Side-chain edits in a nanobody against UPF0738 protein D0469_13030

The target is UPF0738 protein D0469_13030, from Bacillaceae: MKQKVTIAKAEWRGSELALVPGNETDLSVLKPKGQLLVDSDGLSFIYITEDDEDYIYISLPEAIWPELNVALRENSSVVAVSGGTQLELIGIHSELEYLIENIKGNGNYGEELVKRVEEIFFAESEF

The starting nanobody and first template, numbered sequentially rather than by an antibody scheme, is: DVQLVESGGGLVQPGGSLRLSCAASGFTSGLNILGWFRQAPGKEREFIGTIVIELDFTWYAVSEKGRFTISRDNSKNTLYLQMNSLRPEDTAVYYCARSDRFDIVSGADYWGQGTLVTVSS

Backbone model:
Amino acid sequence: MKQKVTIAKAEWRGSELALVPGNETDLSVLKPKGQLLVDSDGLSFIYITEDDEDYIYISLPEAIWPELNVALRENSSVVAVSGGTQLELIGIHSELEYLIENIKGNGNYGEELVKRVEEIFFAESEF
Amino acid sequence: DVQLVESGGGLVQPGGSLRLSCAASGFTSGLNILGWFRQAPGKEREFIGTIVIELDFTWYAVSEKGRFTISRDNSKNTLYLQMNSLRPEDTAVYYCARSDRFDIVSGADYWGQGTLVTVSS
């Protein structure tokens, strides 16, 4: 099984969204792959990275989706940060926009995932 | 060139098991996303599950959890669908599919010809 890094919270650093893993992680060894997958069972998106040996998954659980939505709408940089290291999640805006549009109204993704995506990313709101 | 060839379909009794195979070729560098679908007569095509080959990451439609399992051999050229506790409602043509996009549920780019599974006494 590939190593998994679960984001525990999202914090704003000025105009930049900082995603903080639950366990301290050396992000300097990771290369972003610009790919985002759906984990319907975990109600999360999975951002793919790799080190020299393997793929490393960054899990973006639904708890941080409201902040991801703000970052998407404001086109803010999204950066994982841990222990003095950081990693910009390149490509996440286009990948997230593509996925949420495909999930909307599509029960094949699972009813709960669809409901949460629609509530968080497609609800009427003010900036 | 991407090719997908399903096999292993046939007649099976209710409660039985069946293992389908998909011989897949034409993989690219990076992540390769495959999945299983089925289509019963007169029904729309139904998603069963997906695997990202390089990650061994699998995900299933909720209705199929616990009965169907996707796996592959170590050569990465064969995808399997293990089906257990089969019911007459599982009678369908089963398709292997592949997507060049990171999400196969919304649409696959390549389809096999299908293999028929009949669940009947």

Every structure and outcome described here comes from computational prediction, not from measurement.

The first variant carries D103T, in the binder's CDR3. In the template, D103 rests against target L99 and Y109 and forms a hydrogen bond with that tyrosine. Swapped into the template, D103T is predicted to impair binding severely. The variant cannot be placed reliably on the target, so its contacts are unknown. Threonine is uncharged and branches close to the backbone, and it probably cannot stand in for the carboxylate that meets target Y109. The template keeps D103.

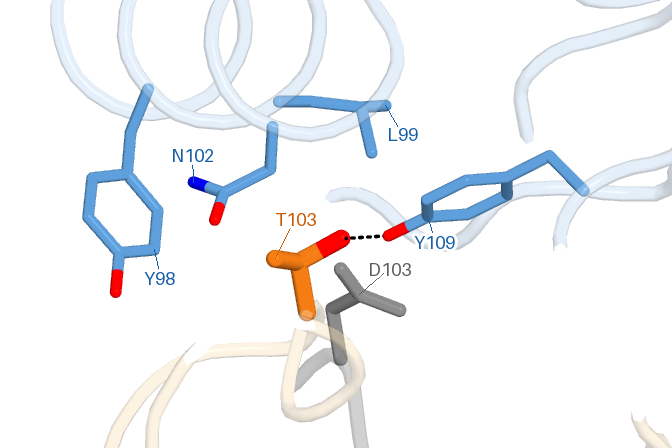
Binder edit D103T, with the old side chain in gray, the new one in orange, and target Y98, L99, N102 and Y109 in blue. The close-ups each come from a single predicted structure, whose polar contacts are dashed; only those that persist from model to model count as bonds in the text.

L55Q edits a CDR2 leucine that lies against target Y55 and Y57 and makes a backbone hydrogen bond to the latter. In the prediction, L55Q seems unfavorable to binding, and it is not kept. No dependable arrangement of the complex emerges. Glutamine is similar in size to leucine but ends in a polar amide, which is likely a poorer partner for aromatic rings.

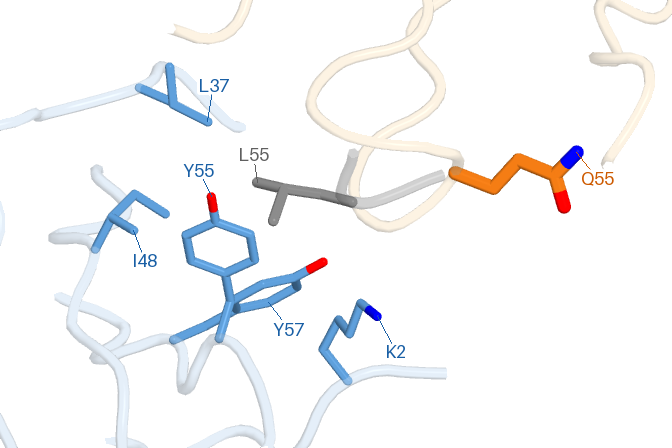
Binder edit L55Q, laid onto the template's pose, with target K2, L37, I48, Y55 and Y57.

S106G removes a CDR3 side chain that touches target N102 and hydrogen bonds to it. The resulting nanobody is predicted to bind about as tightly as the template. Glycine gives up those contacts and makes a backbone hydrogen bond to target Y109 instead. One polar contact may offset the other, which suggests that the serine hydroxyl is dispensable. With no clear gain, the template retains S106.

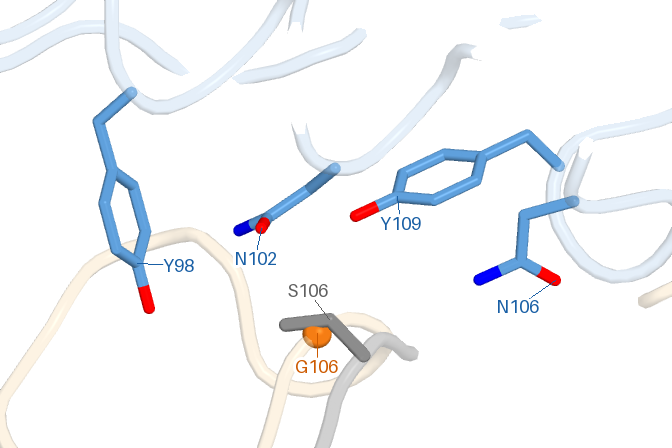
Binder edit S106G beside target Y98, N102, N106 and Y109.

W59H changes the CDR2 tryptophan that sits against target S40 and Y109. Its computed consequence is weakened binding, so W59 stays. The modelled complex is too uncertain to show what histidine touches. Its ring is smaller and more polar than an indole, and it plausibly covers less of this patch.

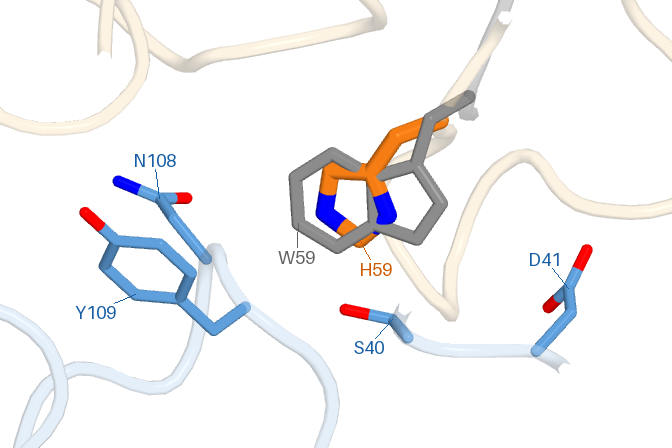
Binder edit W59H with target S40, D41, N108 and Y109.

F57Y adds a hydroxyl to a CDR2 phenylalanine that contacts target D39. The F57Y variant is expected to bind less avidly than the template, and it is set aside. Its position on the target is unresolved. Because the ring is unchanged, the hydroxyl is the likely cause: it takes up room, and burying it costs energy unless it finds a hydrogen-bond partner.

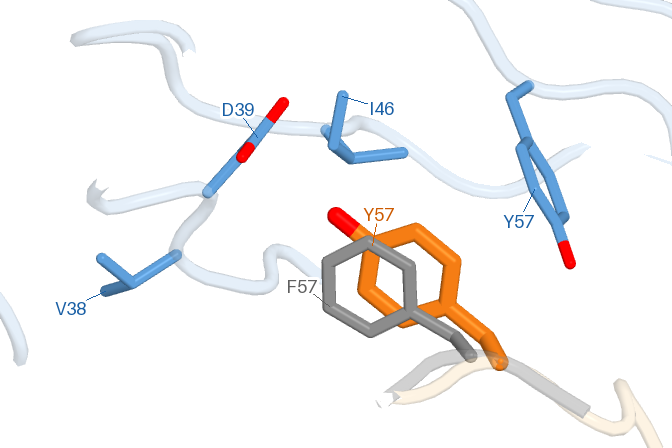
Binder edit F57Y near target V38, D39, I46 and Y57.

S106K puts lysine in place of the CDR3 serine that hydrogen bonds to target N102. Introduced into the template, it impairs predicted binding and is not carried forward. There is no trustworthy structure from which to read new contacts. Since glycine is tolerated here, losing the hydroxyl is an unlikely explanation, and the length or positive charge of lysine is more probably at fault.

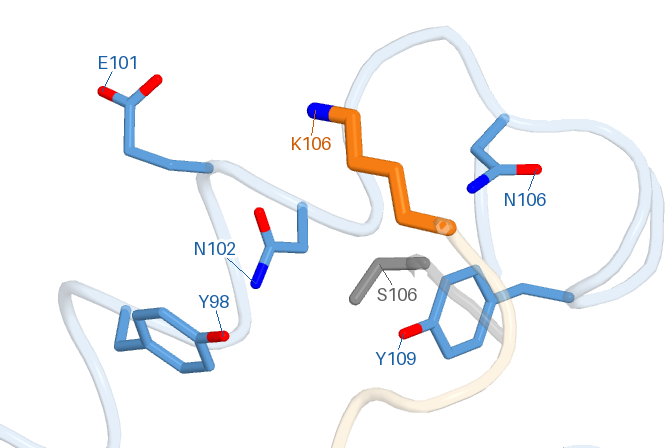
Binder edit S106K among target Y98, E101, N102, N106 and Y109.

F57H replaces the binder's phenyl ring beside target D39 with an imidazole. Placed in the template, this edit appears unfavorable to modelled binding, and F57 remains. The nanobody again finds no well-defined position. An acidic neighbor might seem to invite a hydrogen-bond donor, but the tyrosine and histidine results together suggest that this site prefers a nonpolar surface.

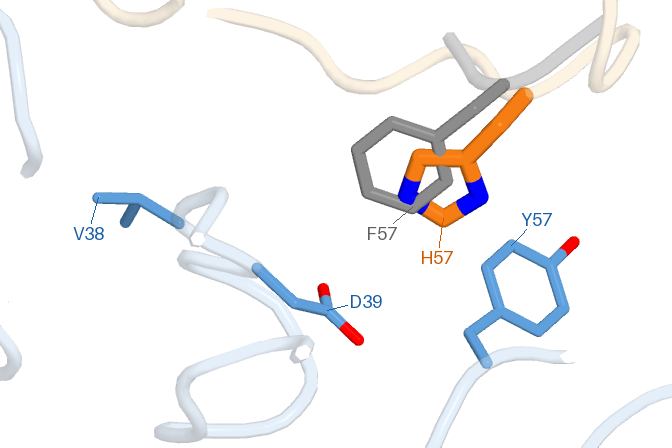
Binder edit F57H with target V38, D39 and Y57.

F102L alters a CDR3 phenylalanine that leans on target Q35 and L37. The result is predicted to be a tighter binder than the template. Leucine keeps the contact with target Q35 but not with L37, while binder L55 gains one with target K2. A smaller hydrophobic side chain may let the loops settle more comfortably, although the contacts alone do not establish this. The F102L variant becomes the template.

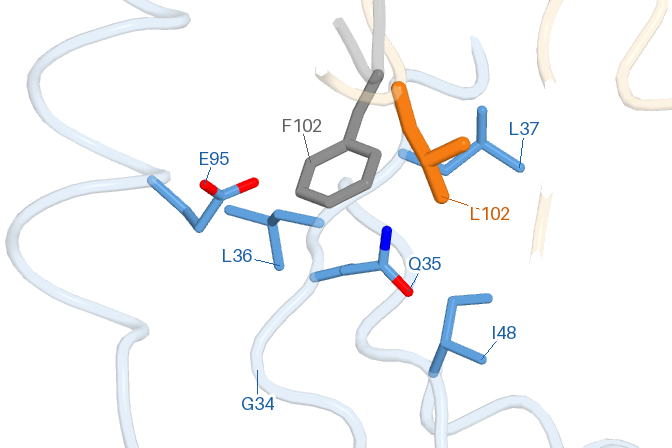
Binder edit F102L with target G34, Q35, L36, L37, I48 and E95.

R101L edits the adjacent CDR3 residue, which in this template forms a salt bridge with target E95 and lies along target Y98. The predicted consequence is weaker binding. Leucine only grazes target Y98 and cannot pair with E95. Contacts do appear elsewhere: binder V52 meets target L37, binder W59 hydrogen bonds to the backbone of target V38, and binder S106 hydrogen bonds to target Y109. These apparently fail to make up for leaving the glutamate without its polar partner, and the edit is dropped.

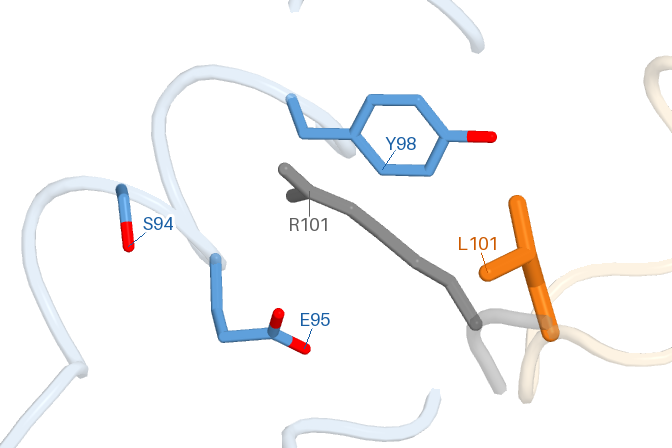
Binder edit R101L facing target S94, E95 and Y98.

V52F enlarges a CDR2 valine that now only brushes target L37. According to the prediction, this variant should bind far less avidly than the template. Phenylalanine does make fuller contact with target L37, and binder S106 gains a backbone hydrogen bond to target Y109, but binder L55 loses target K2. The bulky ring may push neighboring loops out of their preferred fit, so a closer local contact need not improve the whole interface. V52 is retained.

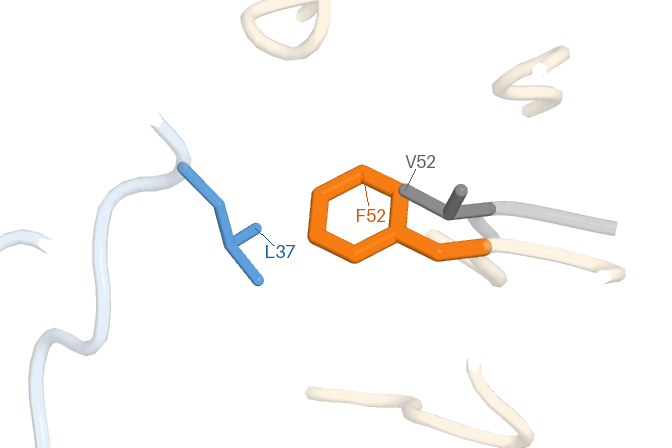
Binder edit V52F next to target L37.

F57I substitutes a branched aliphatic side chain for the CDR2 ring, which in the current template rests on target L37. Swapped in, F57I leaves predicted binding essentially unaltered. Isoleucine contacts target Y57 instead. Binder F47 gains a backbone hydrogen bond to target N108, binder E54 reaches target Y55, and binder W59 bonds to the backbone of target V38. Against that, binder R101 loses its salt bridge to target E95, and binder S106 its hydrogen bond to target N102. The exchanges seem to balance, implying that hydrophobicity matters more here than aromaticity. The template keeps F57.

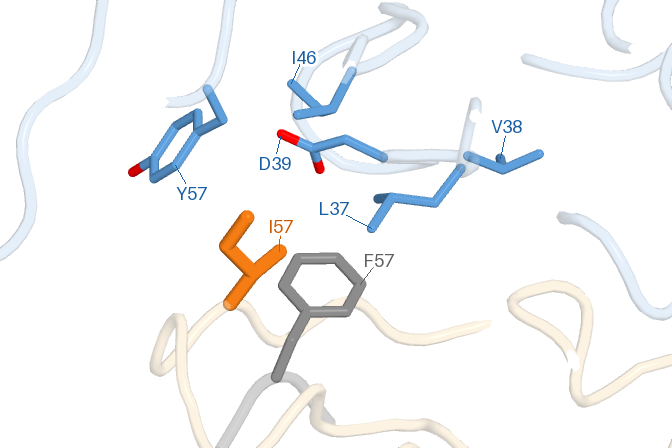
Binder edit F57I with target L37, V38, D39, I46 and Y57.

F57K places lysine at the same binder position, where phenylalanine touches target L37. This edit seems strongly unfavorable to computed binding and is discarded. No reliable bound arrangement is found, so nothing supports a salt bridge with nearby target D39. A charged group in a site that prefers nonpolar side chains would explain the result, and would fit the tyrosine, histidine and isoleucine variants too.

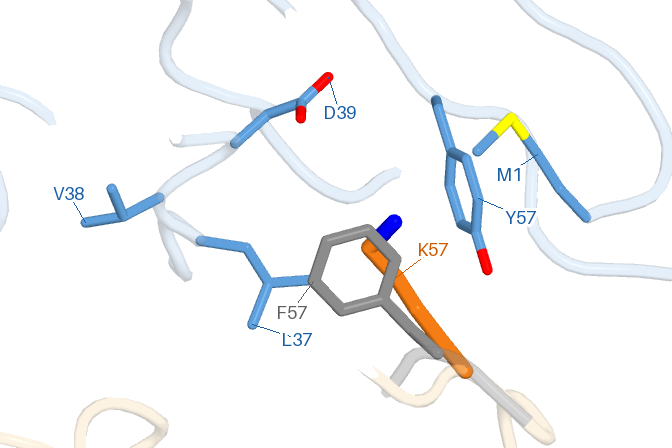
Binder edit F57K with target M1, L37, V38, D39 and Y57.

D103Y replaces the CDR3 aspartate, which now contacts target L99 and Y109 and hydrogen bonds to both N102 and Y109 of the target. The resulting nanobody is predicted to be a much looser binder than the template. Its placement is too doubtful to assign contacts. With both compact threonine and large tyrosine faring badly, the site probably needs a short carboxylate, for which a hydroxyl is no substitute. D103 stays.

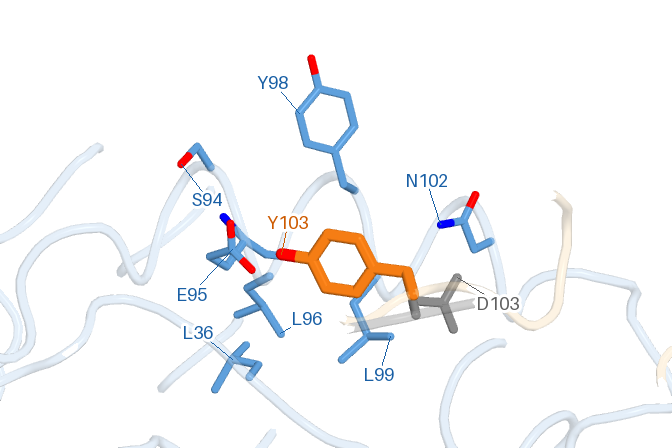
Binder edit D103Y amid target residues including L36, E95, Y98, L99 and N102.

D100E lengthens, by one methylene group, a CDR3 aspartate that has no persistent contact with the target. Its modelled consequence is strengthened binding. Glutamate makes no persistent contact either, so the contacts do not explain the gain, and an effect on the shape of the loop is only a possibility. D100E is carried forward, giving a template with F102L+D100E.

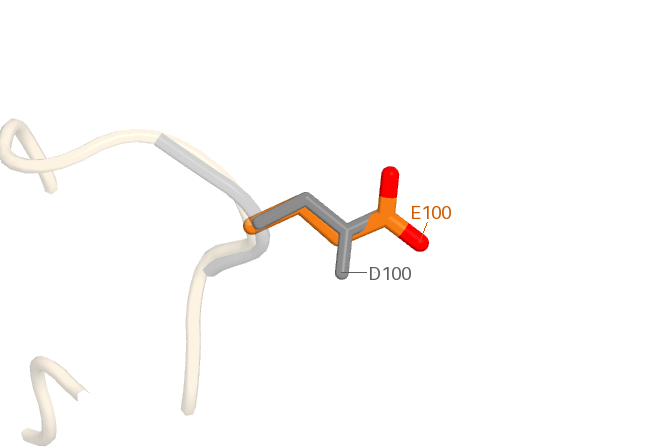
Binder edit D100E, with no target residue close enough to be drawn.

V52L adds a carbon to the CDR2 valine that lightly touches target L37. The V52L variant is expected to hold the target less firmly than the template does. Leucine sits more fully against target L37, while binder L55 loses target K2. Binder W59 picks up target D41 and trades its packing against target N108 for a hydrogen bond to that residue's backbone. As with phenylalanine, extra bulk seems to disturb the neighbors, with a smaller penalty for the smaller side chain. The template keeps V52.

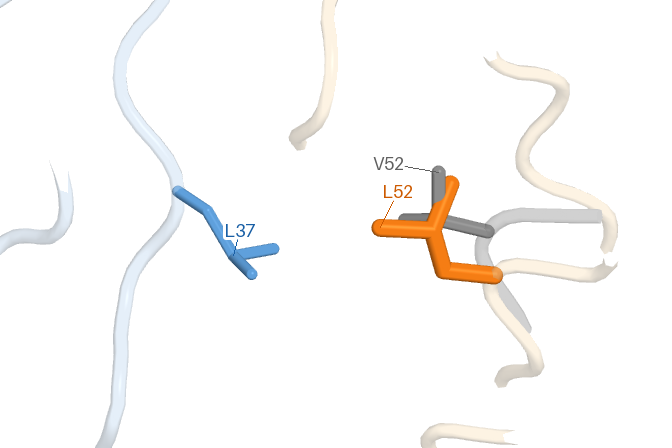
Binder edit V52L beside target L37.

R101Y exchanges the CDR3 arginine, still salt-bridged to target E95 and lying against target Y98, for tyrosine. Swapped into the template, R101Y boosts predicted binding. Tyrosine contacts target Q35 and E95, with a backbone hydrogen bond to the first and a hydrogen bond to the second. Binder I33 now meets target L37, binder E54 meets target Y55, and binder F47 gains a backbone hydrogen bond to target N108. Binder L55, F57 and W59 lose their contacts with target K2, L37 and N108, respectively. Read alongside R101L, this suggests that the position needs a polar link to target E95 but not necessarily a positive charge. The edit is kept.

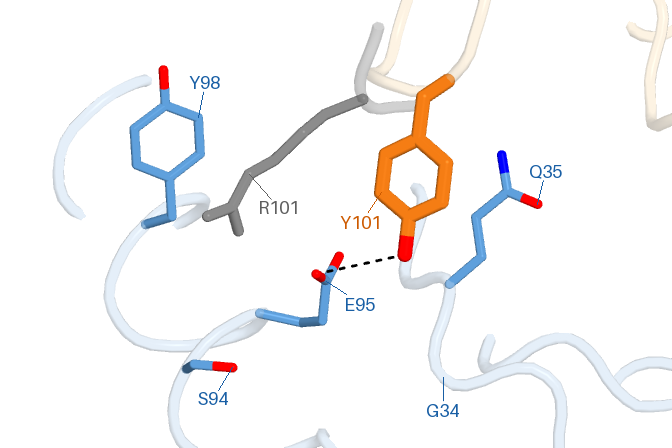
Binder edit R101Y with target G34, Q35, S94, E95 and Y98.

The best design of the series carries D100E+R101Y+F102L. It ranks far above the starting nanobody in predicted binding, and its interface is modelled with confidence.

Its sequence is: DVQLVESGGGLVQPGGSLRLSCAASGFTSGLNILGWFRQAPGKEREFIGTIVIELDFTWYAVSEKGRFTISRDNSKNTLYLQMNSLRPEDTAVYYCARSEYLDIVSGADYWGQGTLVTVSS

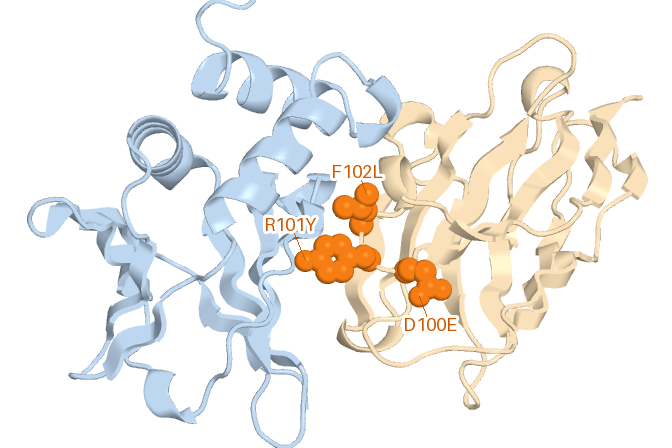
The whole final complex, with the target in pale blue, the binder in pale orange, and the side chains of D100E+R101Y+F102L as orange spheres.

Against this target, the predictions favor a binder that combines nonpolar packing on the strands with well-placed hydrogen bonds to the helices. On the strands, binder L31 covers target I48 and Y55, binder I33 meets target L37, binder L55 lies against target Y55 and Y57, and binder F57 touches target V38, D39 and I46. Binder position 55 does better with leucine than glutamine, and position 57 accepts phenylalanine or isoleucine but disfavors the polar and charged replacements tried. Binder W59, which spans target V38, S40, D41 and Y109, is preferred to the smaller histidine. At binder position 52, the predictions favor valine over bulkier side chains, even though these contact the target more fully.

In the binder's CDR3, the clearest preference is for D103, hydrogen bonded to target Y109. Position 101 favors a side chain that can bond to target E95, with tyrosine ahead of arginine and purely nonpolar leucine behind both. Leucine is preferred to phenylalanine at 102, and glutamate to aspartate at 100, the latter for no reason visible in the contacts. Position 106 is best kept small, as serine or glycine rather than lysine. Binder F47 and V105 complete the interface around target N108 and Y109, but like binder L31, I33 and E54 they are never edited here, so their preferences remain untested.